# Side-chain replacements in a minibinder against an antirestriction protein

A tryptophan on a helix of the target, an antirestriction protein from Pseudomonadota, lies where two helices of a 74-residue minibinder meet its surface. The site also includes a proline- and glycine-containing loop and the target's acidic C-terminus.

Target sequence: MTLETDDTVTGQSILTTATRVPVNRRMQFLPRFLGHDMRAGEALVYDWMQALAPDYDGGYWEFYELSNGGFYMAPELGCETIRIRCPGNFYDATMSPDAAGIVATLYALNALVWKTRKAELRDLFDRLRDYAGDHAEGPKIFAAID

Starting binder sequence: NNYPPFSFEDPHEVLQGIRALRRYIRERRASGEGTEADIRRAEEQLELLKALFWSKFSAEALAEALEEARRIVQ

Backbone model:
């Protein structure tokens, strides 16, 4: 009778948090997650943003570390919303640049999994998708990847 | 058998299959000519194609979905 009833609470969801990666830690960030795939992965994120966002014209990108061990990238665009059109569905709406970055990162990680078949990259995809469930714009993110 | 073979190595081809299947479902619903069973089967195949695109299912289940999607899109 020493069961911790707190153990039933450990099944309770603790929200995943995102922490911006400061400038002095950026150089080692992507290699830590993507290893030898870092150049292909970074390029895929930018390429997917270009394909998804008709009004995207480049910008500075922030890196975010997730408390569940995932990551994503998102652009600082100086606007509240950007239009996202998805090639595989009829999604065509606006979302924050932060949410758009999550969408682009999900598409990029998916493409890397197809190319590499690496289980660790699929784990990164799943962790980011889990974070999307905690995100304020989760419904838009899930609609964009439907 | 006039269908070209699908490639599991190219997510763009899978994405094109998803788009074609969505168009098929939309057109059958709009025309009223599709049976409920045919539309339901097409929706099930769409979900398997989406899973292939996102790499969530076994290769065998996804290969079956791709074969079914080719028959439906025809």
């Amino acid at each position: 009778m020493t069961l911790e009833t707190d153990d039933t609470v450990t099944g309770q969801s603790i929200l995943t948090t995102a922490t911006r990666v400061p400038v002095n830690r950026r150089m080692q960030f992507l290699p830590r997650f993507l290893g030898h795939d870092m150049r292909a992965g970074e390029a895929l994120v930018y390429d997917w943003m270009q394909a998804l966002a008709p009004d995207y014209d480049g910008g500075y990108w922030e890196f975010y570390e997730l408390s569940n061990g995932g990551f994503y990238m998102a652009p600082e665009l100086g606007c509240e919303t950007i239009r996202i059109r998805c090639p595989g569905n009829f999604y065509d709406a606006t979302m924050s640049p932060d949410a758009a970055g999550i969408v682009a990162t999900l598409y990029a990680l998916n493409a890397l999994v197809w190319k590499t078949r690496k289980a660790e990259l699929r784990d990164l995809f799943d962790r980011l998708r889990d974070y999307a469930g905690d995100h304020a714009e989760g419904p838009k993110i899930f609609a964009a990847i439907d | 058998n006039n269908y070209p073979p699908f490639s599991f190595e190219d997510p763009h081809e899978v994405l094109q299959g998803i788009r074609a299947l969505r168009r098929y479902i939309r057109e059958r619903r709009a025309s009223g000519e599709g049976t409920e069973a045919d539309i339901r089967r097409a929706e099930e195949q769409l979900e398997l194609l989406k899973a292939l695109f996102w790499s969530k299912f076994s290769a065998e289940a996804l290969a079956e979905a791709l074969e079914e999607a080719r028959r439906i899109v025809q």

All structures and outcomes here come from computational prediction, not laboratory measurement. Each round alters the current lead, the best binder so far, and is judged against it. Residues belong to the binder unless assigned to the target.

## Round 1: leucine 52 to tryptophan, phenylalanine 53 to glutamine

Leu52 rests against target Trp114, while Phe53 meets target Tyr107 and makes backbone hydrogen bonds to target Asn110 and Trp114. With both replaced, predicted affinity falls sharply. The binder cannot be placed reliably; added bulk or the lost phenyl ring could be responsible.

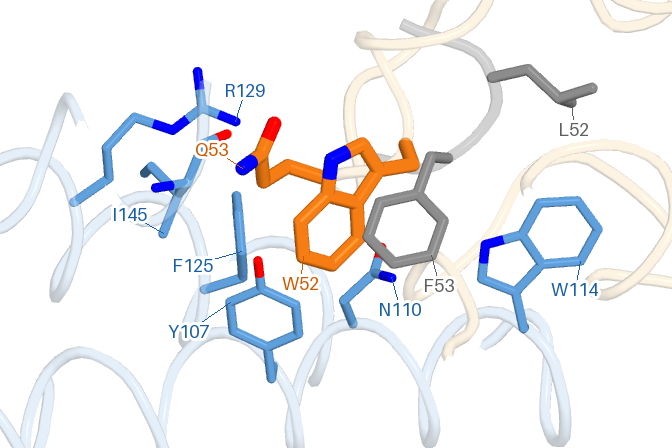
Leucine 52 to tryptophan and phenylalanine 53 to glutamine, overlaid on the earlier pose, with old side chains gray, new ones orange and target residues, including Tyr107 and Trp114, blue. Dashes in these pictures mark polar contacts in a single prediction; the description keeps to bonds found in a majority of the models.

## Round 2: leucine 52 to methionine

Leu52, beside target Trp114, is now replaced alone. Predicted affinity is essentially unchanged, and the starting design stays. Methionine only grazes that ring, and Glu9 loses its salt bridge to target Arg117, suggesting that neither contact contributes much.

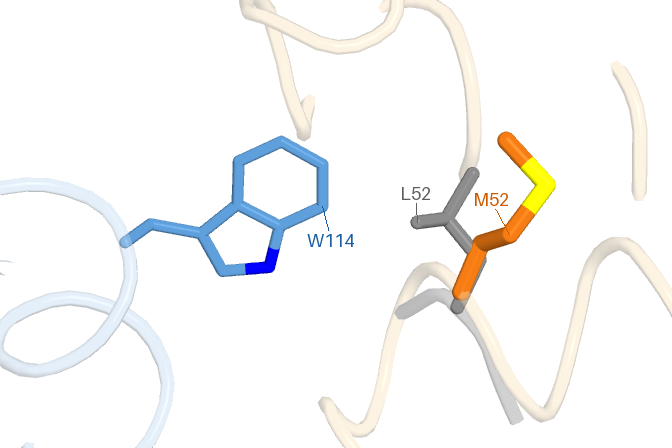
Leucine 52 to methionine beside target Trp114.

## Round 3: arginine 19 to threonine, tryptophan 54 to tyrosine

Arg19 hydrogen-bonds to the backbone of target Pro87. Trp54 sits among target Tyr107, Asn110, Phe125 and Ile145, hydrogen-bonding to the last one's backbone. The predicted effect is strongly negative, and no dependable binding mode emerges. Either smaller side chain may fall short of its partners.

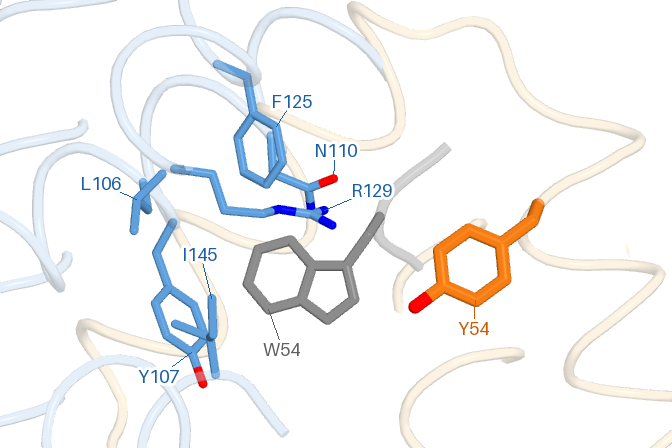
Tryptophan 54 to tyrosine, overlaid on the earlier pose near target Tyr107, Phe125 and Ile145.

## Round 4: proline 11 to leucine, histidine 12 to isoleucine

In the first helix, Pro11 touches target Trp114, while His12 has no consistent partner. Predicted affinity rises greatly, and this variant becomes the current lead.

Leu11 spans target Trp48, Ala111 and Trp114, and Ile12 also reaches target Trp48. The binder shifts, bringing Tyr3, Pro5 and Phe6 to target Arg117, Lys115 and Trp114, respectively, while Glu9 and Val14 lose their contacts. Covering both tryptophans with aliphatic side chains probably helps, as may removing a helical proline, but neither replacement can be credited alone.

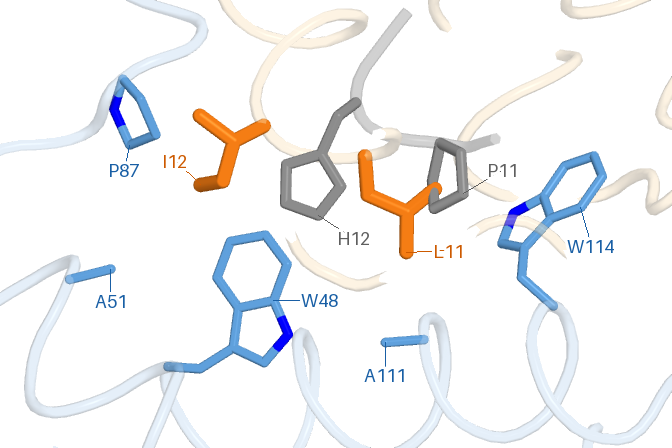
Proline 11 to leucine and histidine 12 to isoleucine, with target Trp48, Ala111 and Trp114.

## Round 5: phenylalanine 8 to isoleucine

Phe8, early in the first helix, lies against target Leu44, Asp47 and Trp48. Predicted affinity increases with isoleucine, which is carried forward. Ile8 keeps the latter two contacts, Ile12 gains target Pro87 and Phe57 gains target Asn110, although Tyr3 and Pro5 lose their contacts and Lys50 some packing. The smaller side chain may let the helix settle more comfortably.

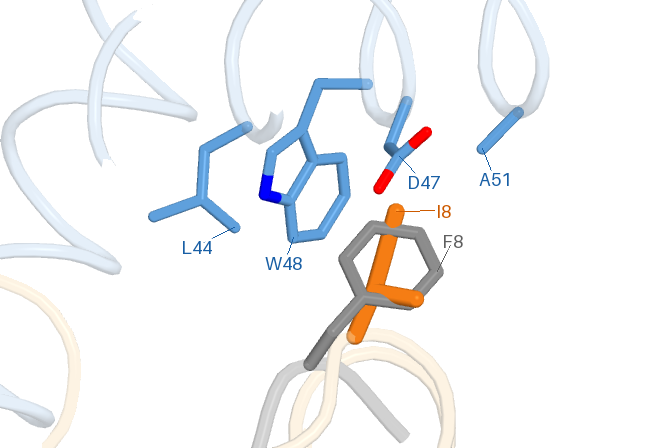
Phenylalanine 8 to isoleucine near target Leu44, Asp47 and Trp48.

## Round 6: leucine 52 to isoleucine, tryptophan 54 to arginine

In the current lead, Leu52 only brushes target Trp114, while Trp54 occupies the pocket lined by target Tyr107, Phe125 and Ile145. Predicted affinity is far lower after these replacements, and the binder's position is uncertain. A charge in this largely nonpolar pocket is a plausible cause, though isoleucine may contribute.

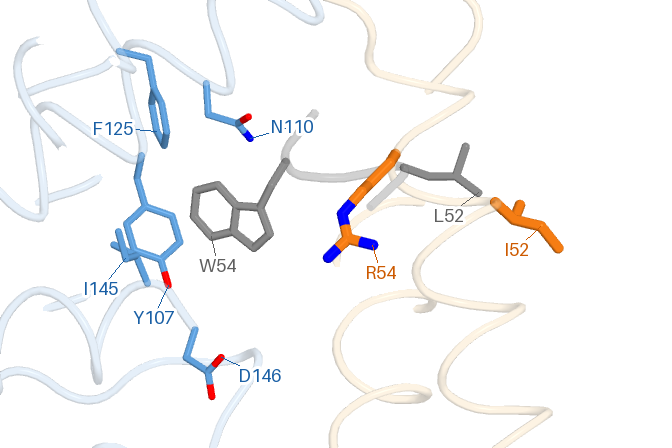
Leucine 52 to isoleucine and tryptophan 54 to arginine, overlaid on the earlier pose near target Tyr107 and Phe125.

## Round 7: isoleucine 18 to tyrosine, serine 58 to methionine

Ile18 in the first helix and Ser58 in a loop make marginal contact with target Gly88 and Trp114, respectively. Enlarging both has a strongly negative predicted effect. Each now packs against its partner, but Leu11 and Phe57 lose target Trp114, so the added bulk may displace more useful contacts.

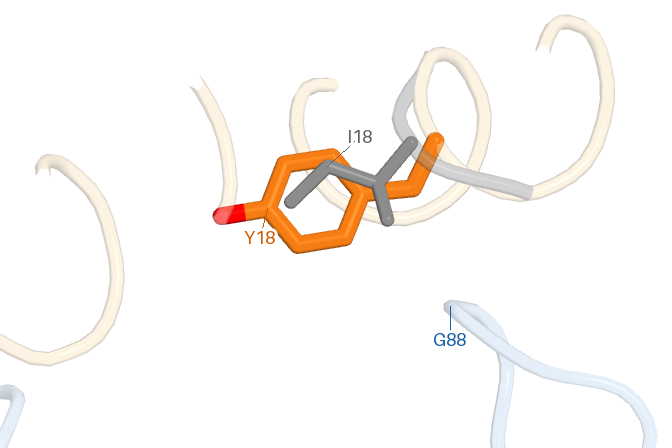
Isoleucine 18 to tyrosine beside target Gly88.

## Round 8: phenylalanine 6 to tyrosine

Phe6, in the N-terminal loop, leans on target Trp114 and Lys115. The predicted effect of adding a hydroxyl is neutral, and phenylalanine stays. Tyr6 keeps only the tryptophan contact, which may be the one that matters.

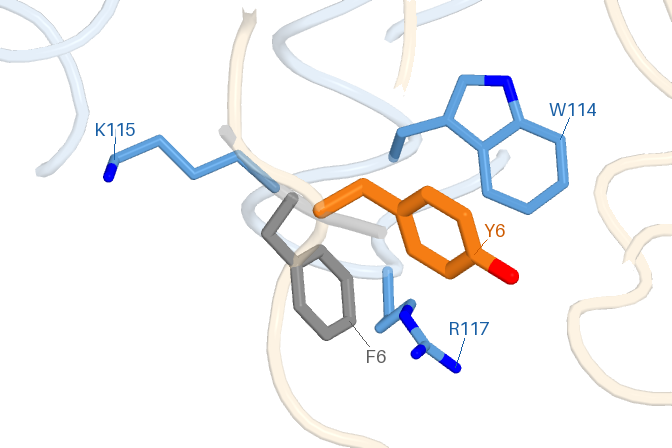
Phenylalanine 6 to tyrosine near target Trp114, Lys115 and Arg117.

## Round 9: tryptophan 54 to glutamate

Trp54 extends from the second helix to target Tyr107, Asn110, Phe125 and Ile145. Predicted affinity decreases steeply with this single replacement, leaving no well-defined complex. Glutamate probably both underfills the pocket and pays to bury its charge, consistent with the earlier variants lacking this tryptophan.

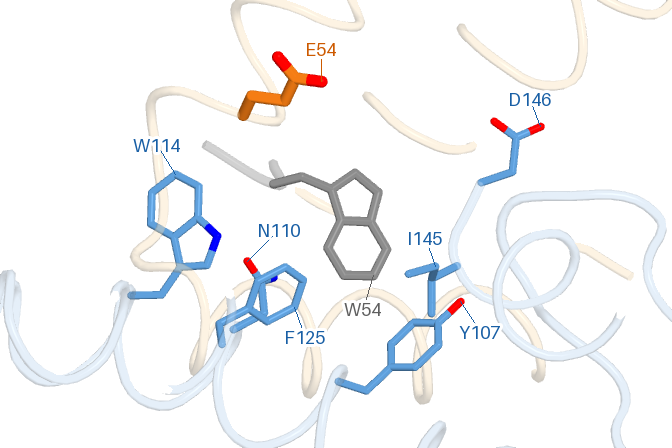
Tryptophan 54 to glutamate, overlaid on the earlier pose among target Tyr107, Phe125 and Ile145.

## Round 10: phenylalanine 57 to aspartate

Phe57, in the loop after the second helix, covers target Asn110, Val113 and Trp114. Predicted affinity holds steady, and the current lead is retained. Asp57 forms a salt bridge with target Arg122, which, with gains such as Leu15 meeting target Tyr107, may offset the lost packing.

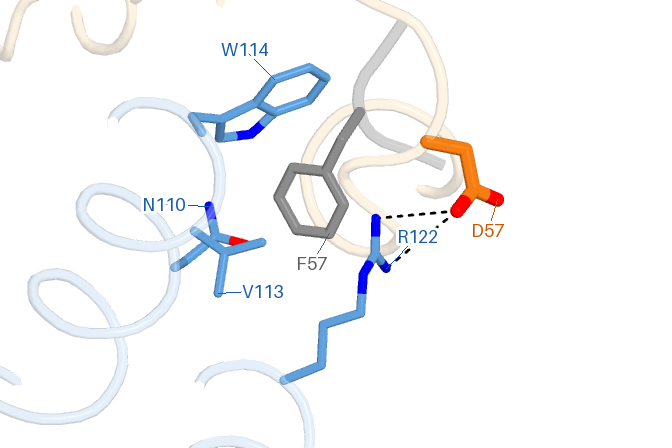
Phenylalanine 57 to aspartate near target Val113, Trp114 and Arg122.

## Round 11: glutamine 16 to lysine

Gln16 lies at the interface's edge, just reaching target Pro87. With lysine, predicted affinity is much lower, and the binder has no reliable placement. So slight an original contact does not explain the loss.

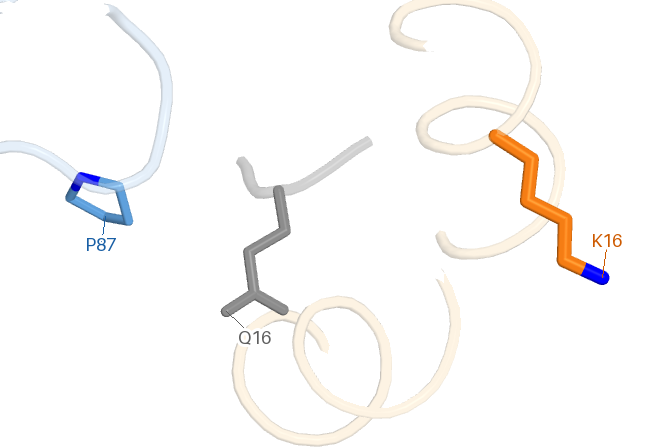
Glutamine 16 to lysine, overlaid on the earlier pose beside target Pro87.

## Round 12: arginine 19 to isoleucine, phenylalanine 53 to glutamine

Arg19 runs along target Pro87, Gly88 and Phe90, and Phe53 makes backbone hydrogen bonds to target Asn110 and Trp114. Predicted affinity falls a long way, with the docking geometry unresolved. Gln53 also features in round 1, which casts suspicion on it without isolating its effect.

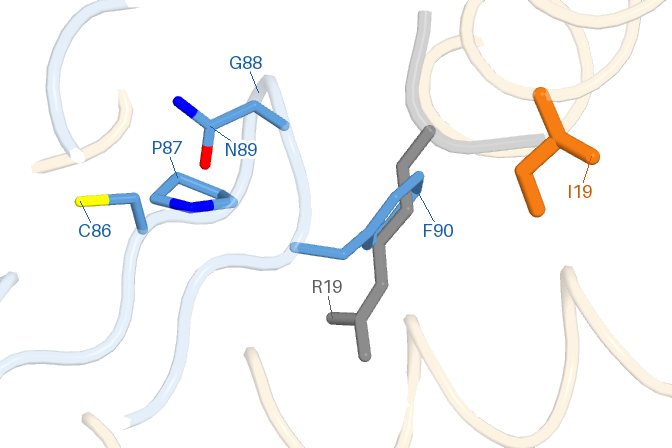
Arginine 19 to isoleucine along the target loop from Cys86 to Phe90.

## Round 13: arginine 26 to methionine

Arg26, late in the first helix, rests on target Phe90. Predicted affinity is about the same, so methionine is not adopted. It keeps the ring contact, joined by Arg23, suggesting that a positive charge at position 26 is dispensable.

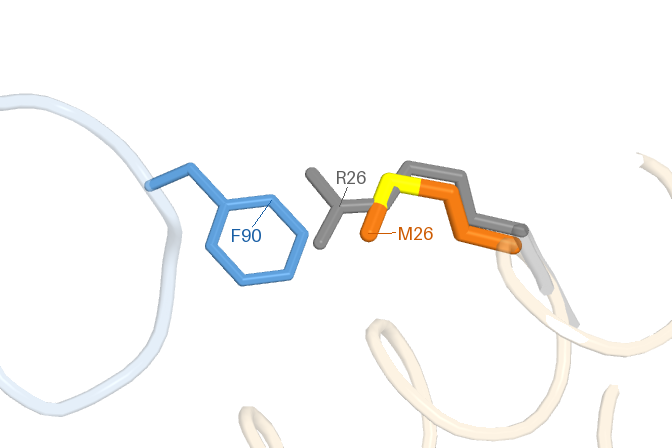
Arginine 26 to methionine beside target Phe90.

## Round 14: arginine 26 to valine, phenylalanine 53 to tyrosine

Arg26 contacts target Phe90, while Phe53 has backbone hydrogen bonds to target Asn110 and Trp114. Together the replacements leave predicted affinity level, and neither is kept. Val26 scarcely reaches its partner; Tyr53 preserves both bonds and packs against target Asn110. An aromatic ring may be enough at position 53.

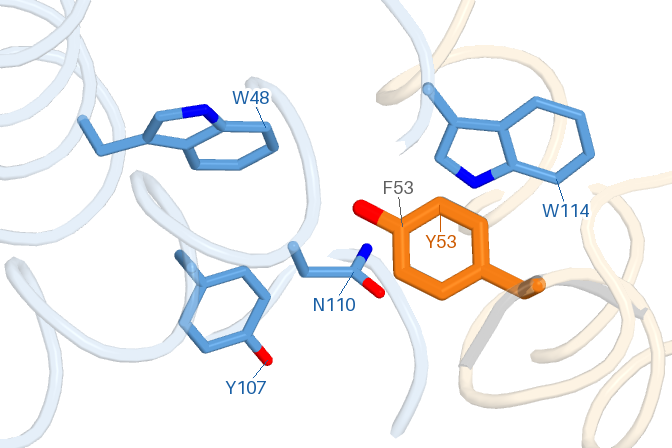
Phenylalanine 53 to tyrosine among target Trp48, Tyr107, Asn110 and Trp114.

## Round 15: arginine 26 to glutamate

This replacement reverses the charge of a side chain lying on target Phe90. Predicted affinity decreases. Glu26 hardly meets the ring, but the same holds for the tolerated valine, so negative charge is the likelier cause, perhaps through repulsion from the target's acidic C-terminus.

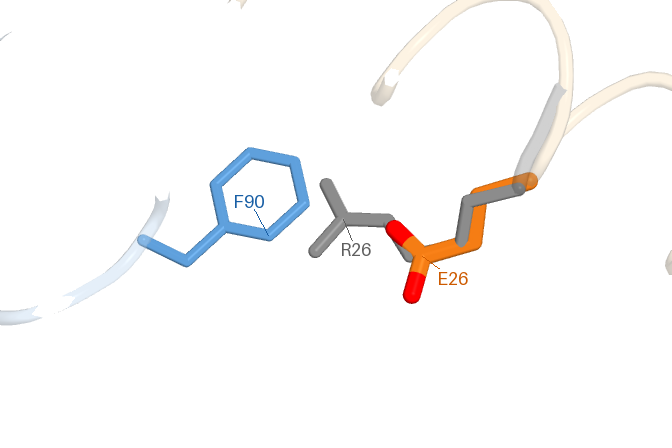
Arginine 26 to glutamate beside target Phe90.

## Round 16: leucine 15 to asparagine

Leu15, midway along the first helix, bridges target Trp48, Pro87 and Gly88. The predicted effect is negative and large. Asn15 keeps the loop contacts but loses the tryptophan, and Ile12 leaves target Pro87. Since the two side chains are similar in size, this spot appears to need nonpolar character.

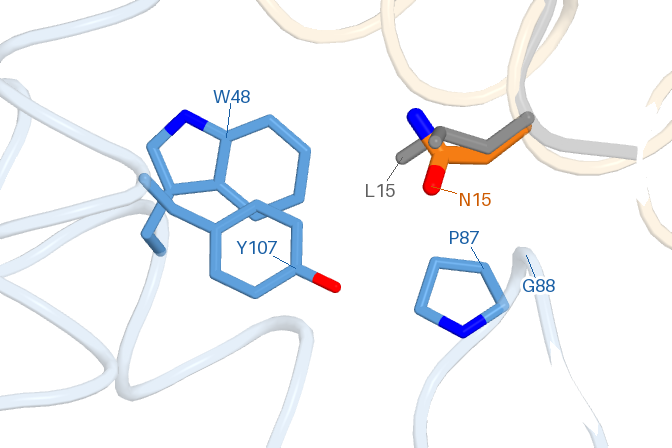
Leucine 15 to asparagine among target Trp48, Pro87 and Gly88.

## Round 17: phenylalanine 57 to isoleucine, leucine 62 to methionine

Phe57 touches target Asn110, Val113 and Trp114, and Leu62 reaches that tryptophan from the third helix. Predicted affinity is lower for the pair. Met62 maintains its contact, while Ile57 only skims the target. Because aspartate gives up the same packing without penalty, that loss alone does not explain the result.

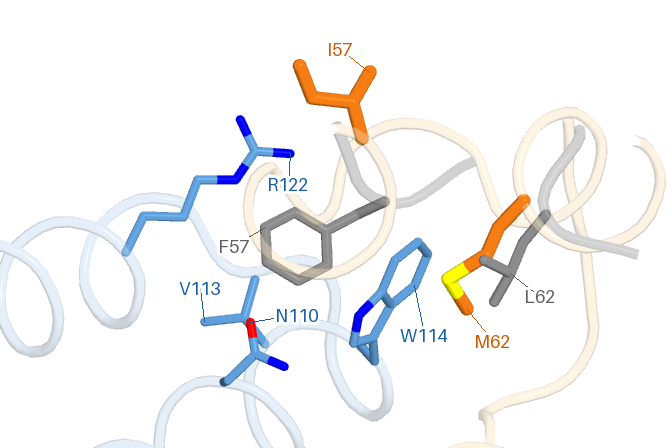
Phenylalanine 57 to isoleucine and leucine 62 to methionine near target Trp114 and Arg122.

## Round 18: arginine 19 to glutamate, phenylalanine 53 to asparagine

Arg19 lines the target loop around Gly88, and Phe53 forms backbone hydrogen bonds with target Asn110 and Trp114. Predicted affinity falls markedly, and no trustworthy arrangement results. Charge reversal, loss of the ring or asparagine's weak helix preference could each contribute.

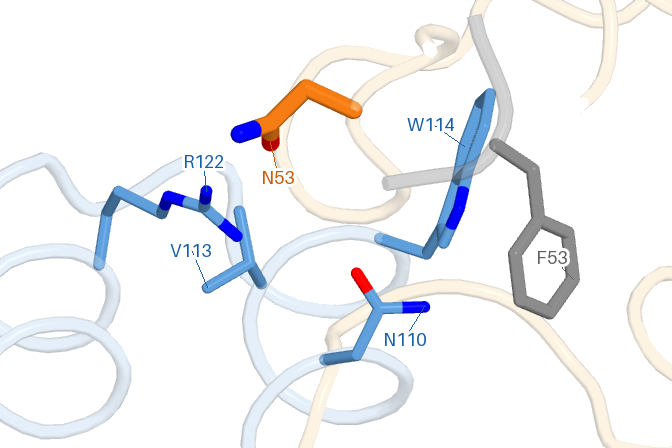
Phenylalanine 53 to asparagine, overlaid on the earlier pose near target Asn110 and Trp114.

## Round 19: isoleucine 8 to methionine, phenylalanine 57 to glutamate

Ile8 contacts target Asp47 and Trp48; Phe57 contacts target Asn110, Val113 and Trp114. Predicted affinity shows no clear change, and the current lead stands. Met8 adds target Leu44, while Glu57 makes only glancing contacts. New packing by Met8, Leu15 and Lys50 may balance the losses.

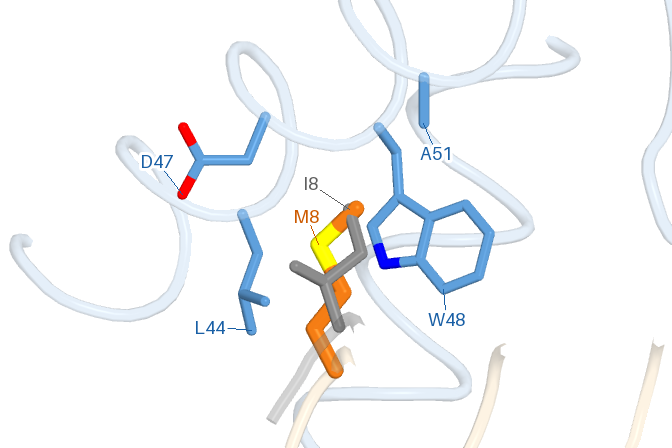
Isoleucine 8 to methionine near target Leu44, Asp47 and Trp48.

## The resulting design

The best design overall is that of round 5, combining phenylalanine 8 to isoleucine, proline 11 to leucine and histidine 12 to isoleucine. Its predicted affinity is far higher than the starting binder's, and its interface is modelled with confidence.

Final binder sequence: NNYPPFSIEDLIEVLQGIRALRRYIRERRASGEGTEADIRRAEEQLELLKALFWSKFSAEALAEALEEARRIVQ

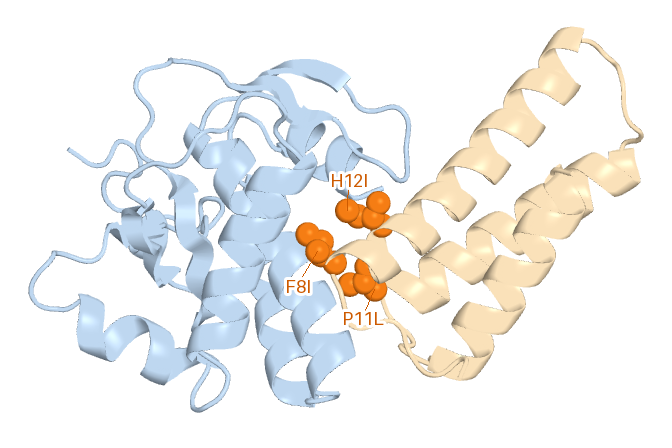
The final complex, with the target pale blue, the binder pale orange and side chains that differ from the start as orange spheres.

## What the target wants from a binder

The predictions favor an aliphatic face on the first helix, with Ile8, Leu11, Ile12 and Leu15 gathered around target Trp48, and Leu11 extending to target Trp114. On the second helix, they favor tryptophan at position 54, in the pocket of target Tyr107, Phe125 and Ile145. An aromatic residue at 53 and arginine at 19 also appear preferred, although neither position is varied alone. Arg22 and Lys50 form modelled salt bridges with target Asp146, but their importance is untested.

There is more latitude elsewhere: tyrosine at 6, methionine at 26 or 52, and aspartate at 57 each leave predicted affinity about level. The predictions argue against a polar residue such as asparagine at 15, lysine at 16, glutamate at 26, a charge at 54, and enlarging positions 18 and 58 together.